# Fitting a nanobody to the strand surface of a DUF3221 protein

A surface built from β-strands poses a mixed chemical problem. Nonpolar side chains lie beside polar groups, and a binder that covers the former must also compensate the latter for the water they lose. The site considered here, on a bacterial DUF3221 domain-containing protein, sets leucine, valine and methionine among glutamine, threonine and histidine, with loops and a short helix nearby.

The target sequence is: MIPVFALCLLAACSARKEATRPLTPGVEVVQCTLASNREFVGVLFRTTGPERYDPERMEAYLIDEATGEKYPVVRLQRIGRIAEFTTPGEKGVHHVMFRNREGKLKVGSYVTVVIGPGRQERVLIGE

The starting nanobody (VHH) is: EVQLVESGGGLVQAGGSLRLSCVASGIIFSDSFMAWYRQPPGNERDWVATILGSKGYYADSVKGRFTVSRDNAKNTLYLQMNSLEPEDTATYYCWDVGRDIWGQGTLVTVSS

Residues are numbered sequentially along each chain, without an antibody numbering scheme. Every structure is modeled, and every verdict on binding is a prediction rather than a measurement. Each step applies mutations to the best binder so far, called the reference, and compares the result with it.

In the starting model, binder F33 in CDR1 lies across target G42, V43, H95 and M97. Binder Y37, W47, T50, W95 and V97 also gather around target H95, while binder L52 and Y57 in CDR2 meet target Q31.

## Step 1: D31N+V97M+D100E

D31N+V97M+D100E scores below the starting design. In the reference, binder D31 grazes target A35 to N37, binder V97 rests against target H95, and binder D100 contacts target L76 while its backbone hydrogen-bonds to target R78. Lengthening the two CDR3 side chains may disturb this fit, but the variant cannot be placed reliably, so its contacts are unknown.

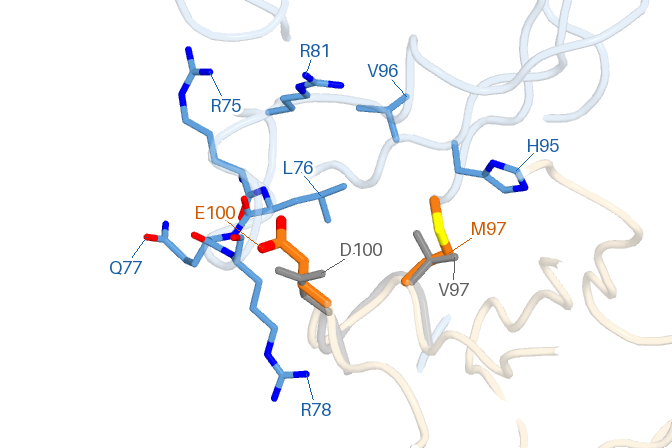
D100E and V97M are overlaid on the reference pose near target L76, R78 and H95, with old side chains gray, new ones orange and target residues blue. Dashes in these pictures mark polar contacts in a single prediction; the description keeps to bonds found in a majority of the models.

## Step 2: S32Y+F33M+I101F

The combination S32Y+F33M+I101F underperforms in silico. Binder S32 only brushes target S36, and binder I101 has no lasting partner, so F33 is the one well-engaged residue replaced. Methionine keeps its nonpolar character but lacks its flat, rigid ring. That loss or the added bulk at binder position 32 could be responsible, and no dependable model of the complex emerges to distinguish them.

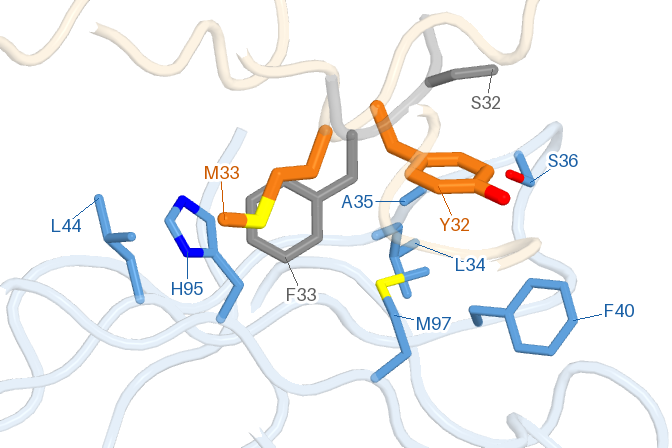
F33M and S32Y are superimposed on the reference pose beside target S36, F40, H95 and M97.

## Step 3: S30Y+F33L

S30Y+F33L is predicted to be damaging, and the starting design remains the reference. Binder S30 makes no consistent contact, which directs suspicion toward F33L. Leucine may cover the patch around target G42 and M97 less fully than a ring does, although the variant's placement is uncertain and the tyrosine could also contribute.

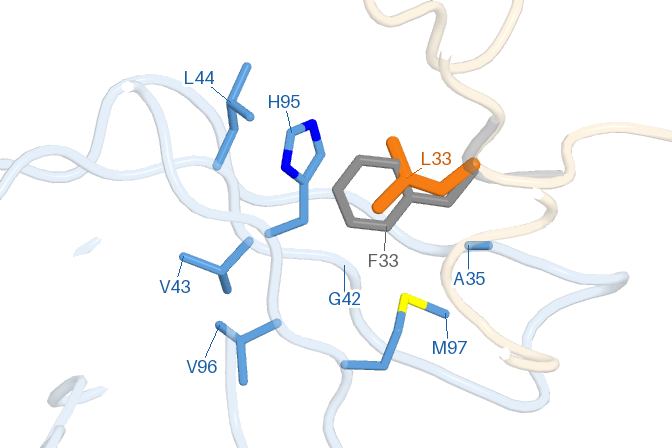
F33L is laid onto the reference pose among target G42, V43, H95 and M97.

## Step 4: S32A+Y57I+G98A

S32A+Y57I+G98A outperforms the starting design by a wide margin in silico and becomes the reference. Binder I57 keeps the tyrosine's packing against target Q31 and L44, but gives up the contact with target V30 and the hydrogen bond to Q31. Where binder G98 hardly reached target M97, A98 sits against both M97 and F40 of the target. Binder A32 loses a faint contact with target S36, which binder F29 now meets.

The methyl group added at position 98 suits its nonpolar neighbors and may also stiffen CDR3. Because the three mutations arrive together, however, none can claim the gain alone.

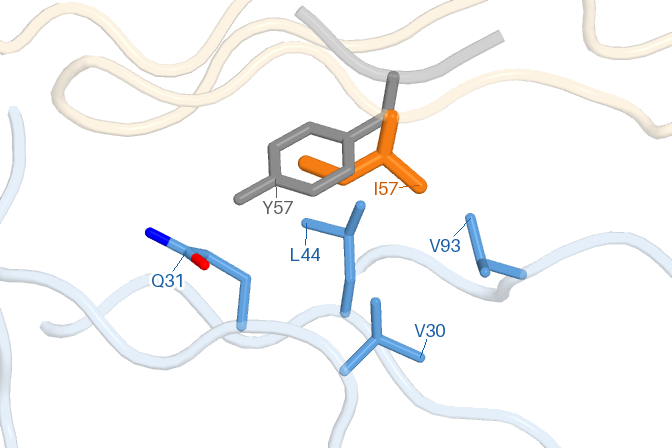
Y57I is shown with target V30, Q31, L44 and V93.

## Step 5: K55R+R99S

K55R+R99S is predicted to be advantageous, and both mutations are carried forward. Binder K55 lay against target Q31, and arginine keeps that contact while adding a hydrogen bond. Neither arginine nor serine at binder position 99 engages the target steadily. Elsewhere, binder F33 picks up target V43, while binder F29 and D31 lose contacts along target A35 to N37. The benefit could come from the new bond, the removal of an unpartnered charge or these small rearrangements.

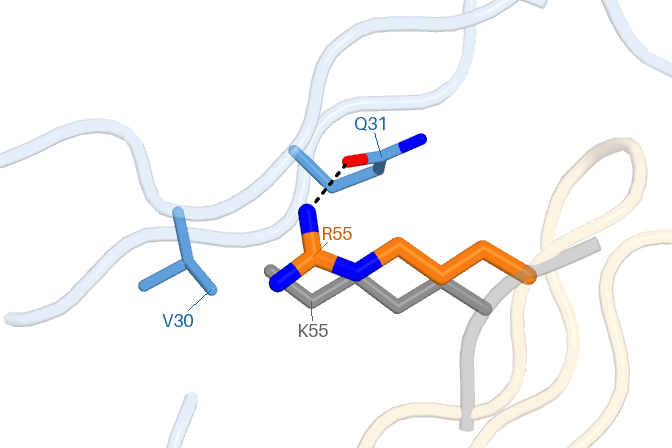
K55R appears beside target V30 and Q31.

## Step 6: A32R

The single mutation A32R scores far below the reference. Binder A32 lies just within reach of target S36, and with arginine there the model finds no convincing binding arrangement. Since alanine has so little contact to lose, the likely difficulty is accommodating a long, charged side chain.

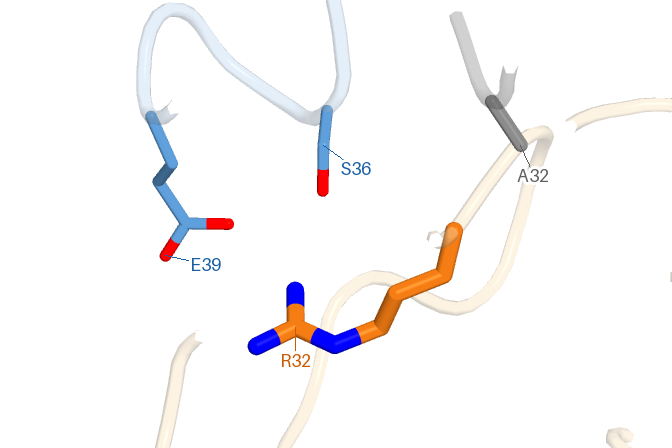
A32R is drawn with target S36 and E39.

## Step 7: I57N

I57N scores above the reference and replaces it. By this stage binder I57 packs only against target L44. Asparagine preserves that contact and hydrogen-bonds to target Q31, while binder D100 loses touch with target L76. An amide can both donate and accept hydrogen bonds, making it a natural partner for glutamine. The original tyrosine also bonded to Q31, so the merit of asparagine may be that it supplies this bond from a compact side chain.

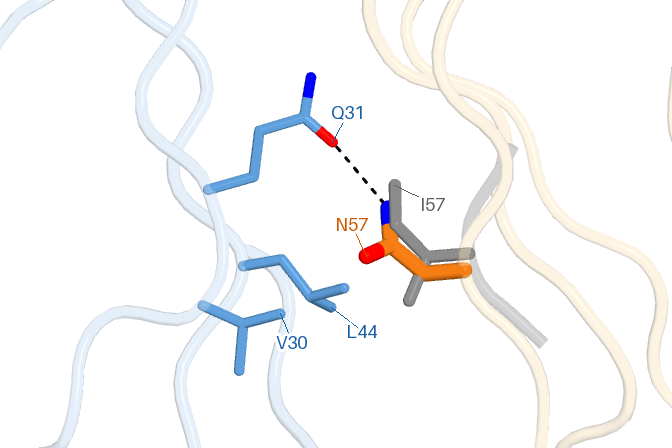
I57N is shown next to target V30, Q31 and L44.

## Step 8: F33R

F33R is predicted to be severely damaging. In the reference, the ring of binder F33 spans target G42, V43, L44, H95 and M97, whereas the arginine variant has no reliable placement. Glycine lacks a side chain, so target G42 probably leaves a hollow that a ring can fill. Arginine would bury a charge there without an obvious partner. This mutation isolates the importance of binder position 33.

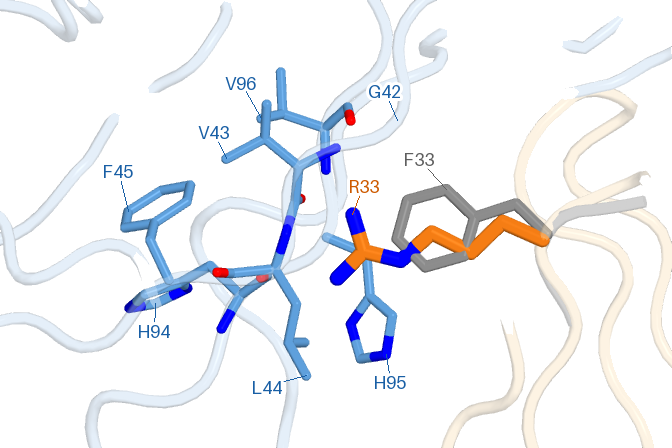
F33R is overlaid on the reference pose near target G42, V43, L44 and H95.

## Step 9: I28V+F33L+S99K

In silico, I28V+F33L+S99K greatly underperforms the reference. It shortens binder I28, which leans on target S36, removes the F33 ring, and puts a charge where binder S99 skims target I79. The new contacts cannot be assigned. F33L has now fared poorly with different companions, suggesting that a nonpolar side chain alone is insufficient at that position.

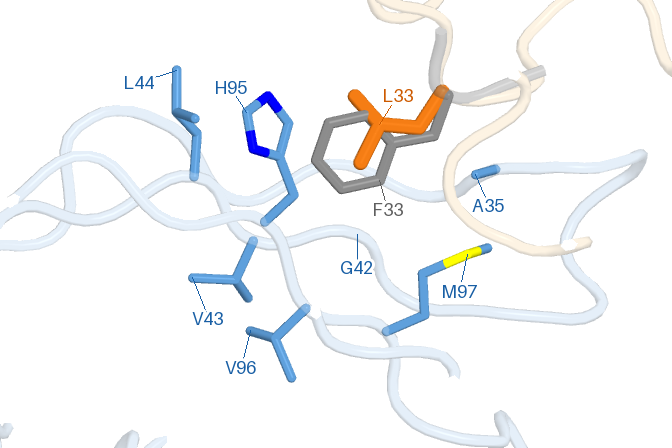
F33L is placed on the reference pose with target G42, L44, H95 and M97.

## Step 10: F33E+L52N+D100M

F33E+L52N+D100M scores far below the reference. Binder L52 ordinarily covers target Q31, T33 and G42 and makes a backbone hydrogen bond to Q31. Glutamate at 33 and asparagine at 52 would make both groups over target G42 polar and costly to bury. D100M removes a binder charge that lies against target I79 and near the like-charged target E84, but any relief is hidden in a variant with no trustworthy pose.

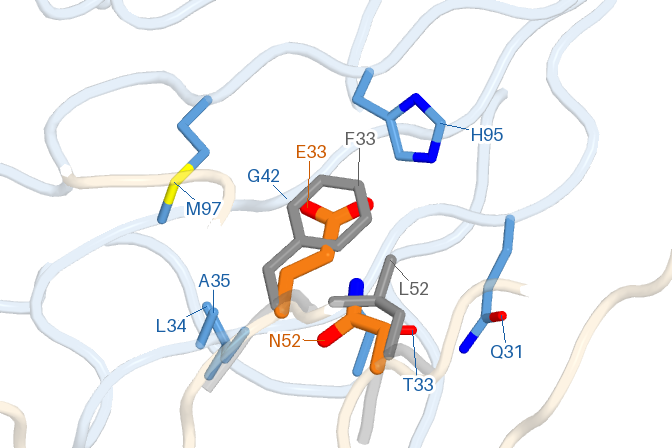
F33E and L52N are superimposed on the reference pose near target Q31, T33, G42 and M97.

## Step 11: T50V+L52I+R55K

T50V+L52I+R55K is predicted to be highly damaging. Binder T50 touches target L44 and H95 and hydrogen-bonds to the histidine. Valine, with a methyl in place of the hydroxyl, retains only L44. Binder I52 meets target T33 and L44 but loses target G42 and Q31, including the backbone bond, while binder K55 still reaches Q31.

The whole nanobody shifts, rearranging CDR1 contacts and separating binder V97 from target H95. Substitutions that preserve size can still alter hydrogen bonding or branching, and either change may matter here.

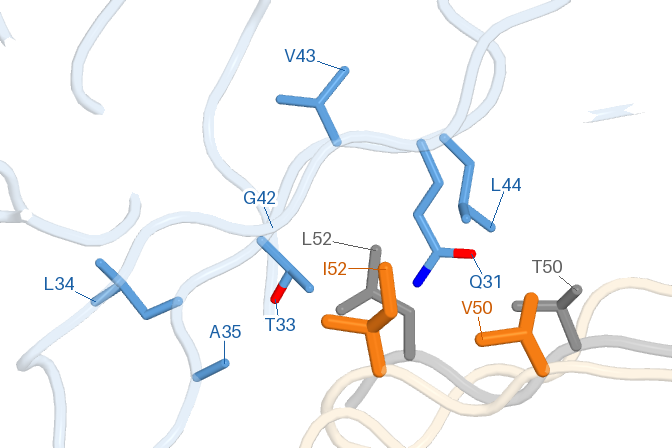
L52I and T50V appear with target Q31, T33, G42 and L44.

## Step 12: S30R

S30R is predicted to be tolerated, with no clear gain, and is not kept. Binder S30 lightly touches target S36 and N37. R30 forms a main-chain hydrogen bond with the backbone of target N37, and binder D100 gains contact with target R78. Such a bond makes no use of the arginine side chain, consistent with a permissive position.

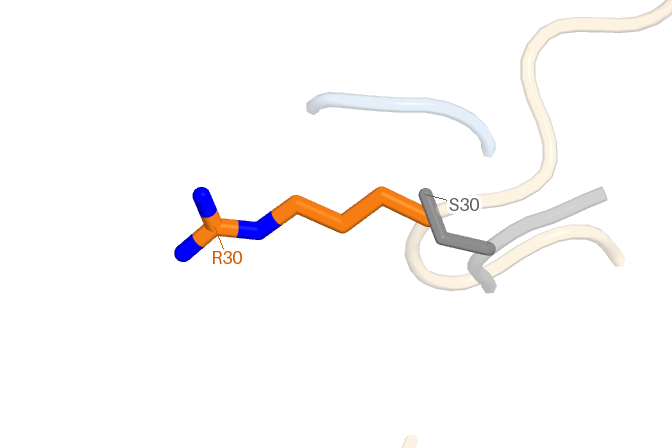
S30R is shown with no target residue close enough to be drawn.

## Step 13: D31F+F33H+L52T

D31F+F33H+L52T underperforms badly in silico. Binder F31 packs against target S36, replacing the backbone-to-backbone bond made by D31. Binder H33 keeps target G42 and M97 but loses V43, L44 and H95, and binder T52 holds only target T33. The nanobody changes position, and its I28 leaves target S36. Smaller, more polar residues at 33 and 52 appear to cover the strands poorly, even when one is aromatic.

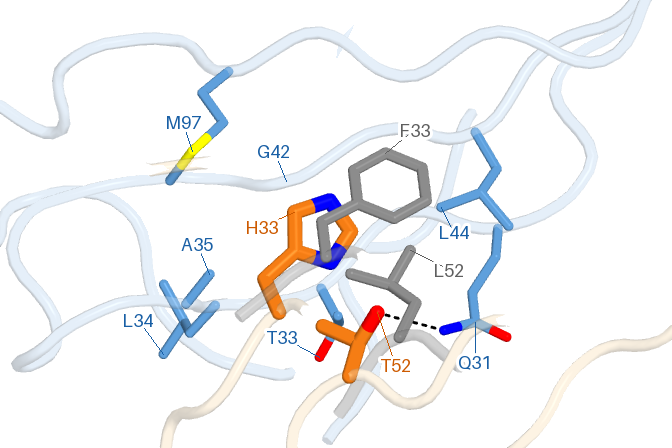
F33H and L52T are drawn among target Q31, T33, G42, L44 and M97.

## Step 14: I28S+S54K+S99G

I28S+S54K+S99G scores about level with the reference, which stays in place. Binder S28 gives up the isoleucine's contact with target S36, position 54 remains unengaged, and position 99 trades a glancing contact with target I79 for one with target Q77. Small gains elsewhere, including a hydrogen bond from binder Y37 to target H95, accompany the loss of binder F33's contact with target V43. Either these positions matter little or their effects cancel.

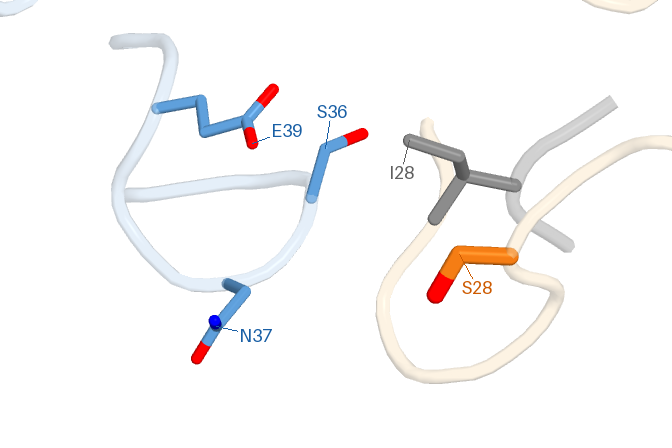
I28S is shown near target S36, N37 and E39.

## Step 15: L52Y+R55D

The pair L52Y+R55D is predicted to be strongly damaging. Both original binder residues lie against target Q31, and the variant yields no credible complex. Tyrosine may be too large for the space leucine occupies over target T33 and G42, while aspartate shortens side chain 55 and reverses its charge. The two effects cannot be separated.

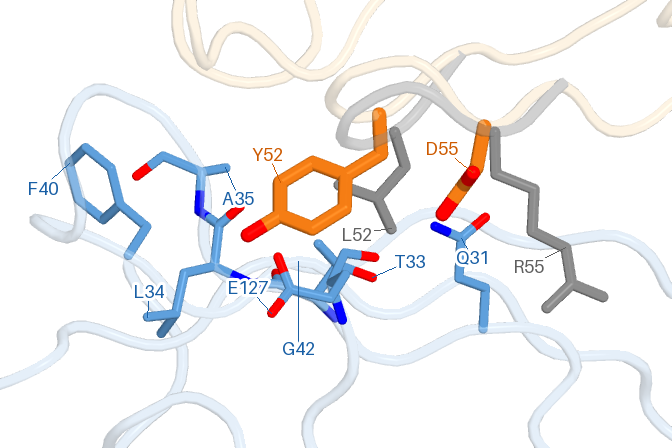
L52Y and R55D are laid onto the reference pose near target Q31, T33, F40 and G42.

## Step 16: R55K

R55K performs about as well as the reference in silico and is not adopted. Lysine packs against target Q31 as arginine does, and binder D31 gains contacts with target A35 and S36. Arginine's hydrogen bond from step 5 is already absent in this reference, and either long, basic residue seems adequate.

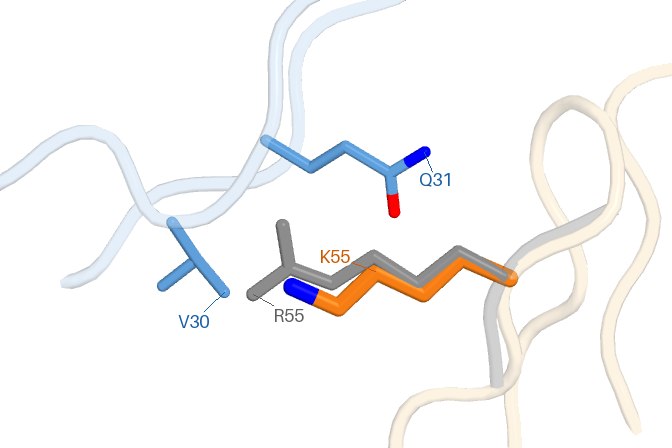
R55K appears alongside target V30 and Q31.

## The resulting design: S32A+K55R+Y57N+G98A+R99S

The best design is the reference established in step 7, which also carries mutations from steps 4 and 5. It scores far above the starting nanobody, and its interface is predicted with confidence.

Its sequence is: EVQLVESGGGLVQAGGSLRLSCVASGIIFSDAFMAWYRQPPGNERDWVATILGSRGNYADSVKGRFTVSRDNAKNTLYLQMNSLEPEDTATYYCWDVASDIWGQGTLVTVSS

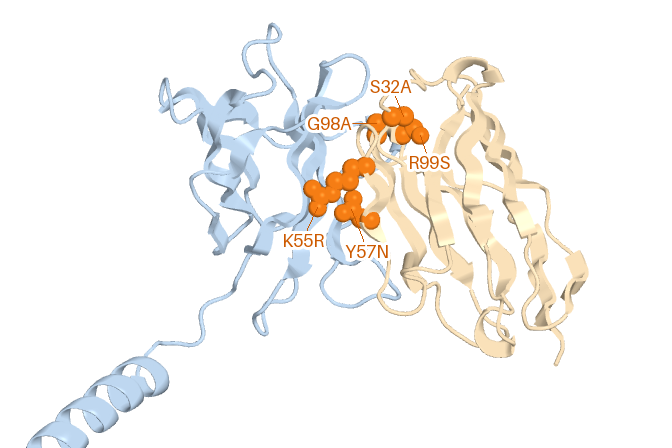
The final complex shows the target in pale blue and the binder in pale orange, with side chains that differ from the start as orange spheres.

## What this target asks of a binder

The predictions favor nonpolar cover for the strands around target G42, supplied by phenylalanine at binder position 33 and leucine at 52. Every variant that replaces either scores lower, although only position 33 is tested alone. Binder Y37, T50, W95 and V97 surround target H95, and the hydrogen bond from T50 appears worth preserving.

Beside target Q31, the models prefer asparagine to isoleucine at binder position 57 and accept arginine or lysine at 55. Alanines at 32 and 98 belong to the combination with the largest predicted gain, with A98 resting on target M97. Binder positions 28, 30, 54 and 99 seem more open to variation.

The changes to avoid, on these predictions, are charge or loss of the phenyl ring at 33, bulk at 32, and combinations that alter the shape of 52 or remove the hydroxyl at 50.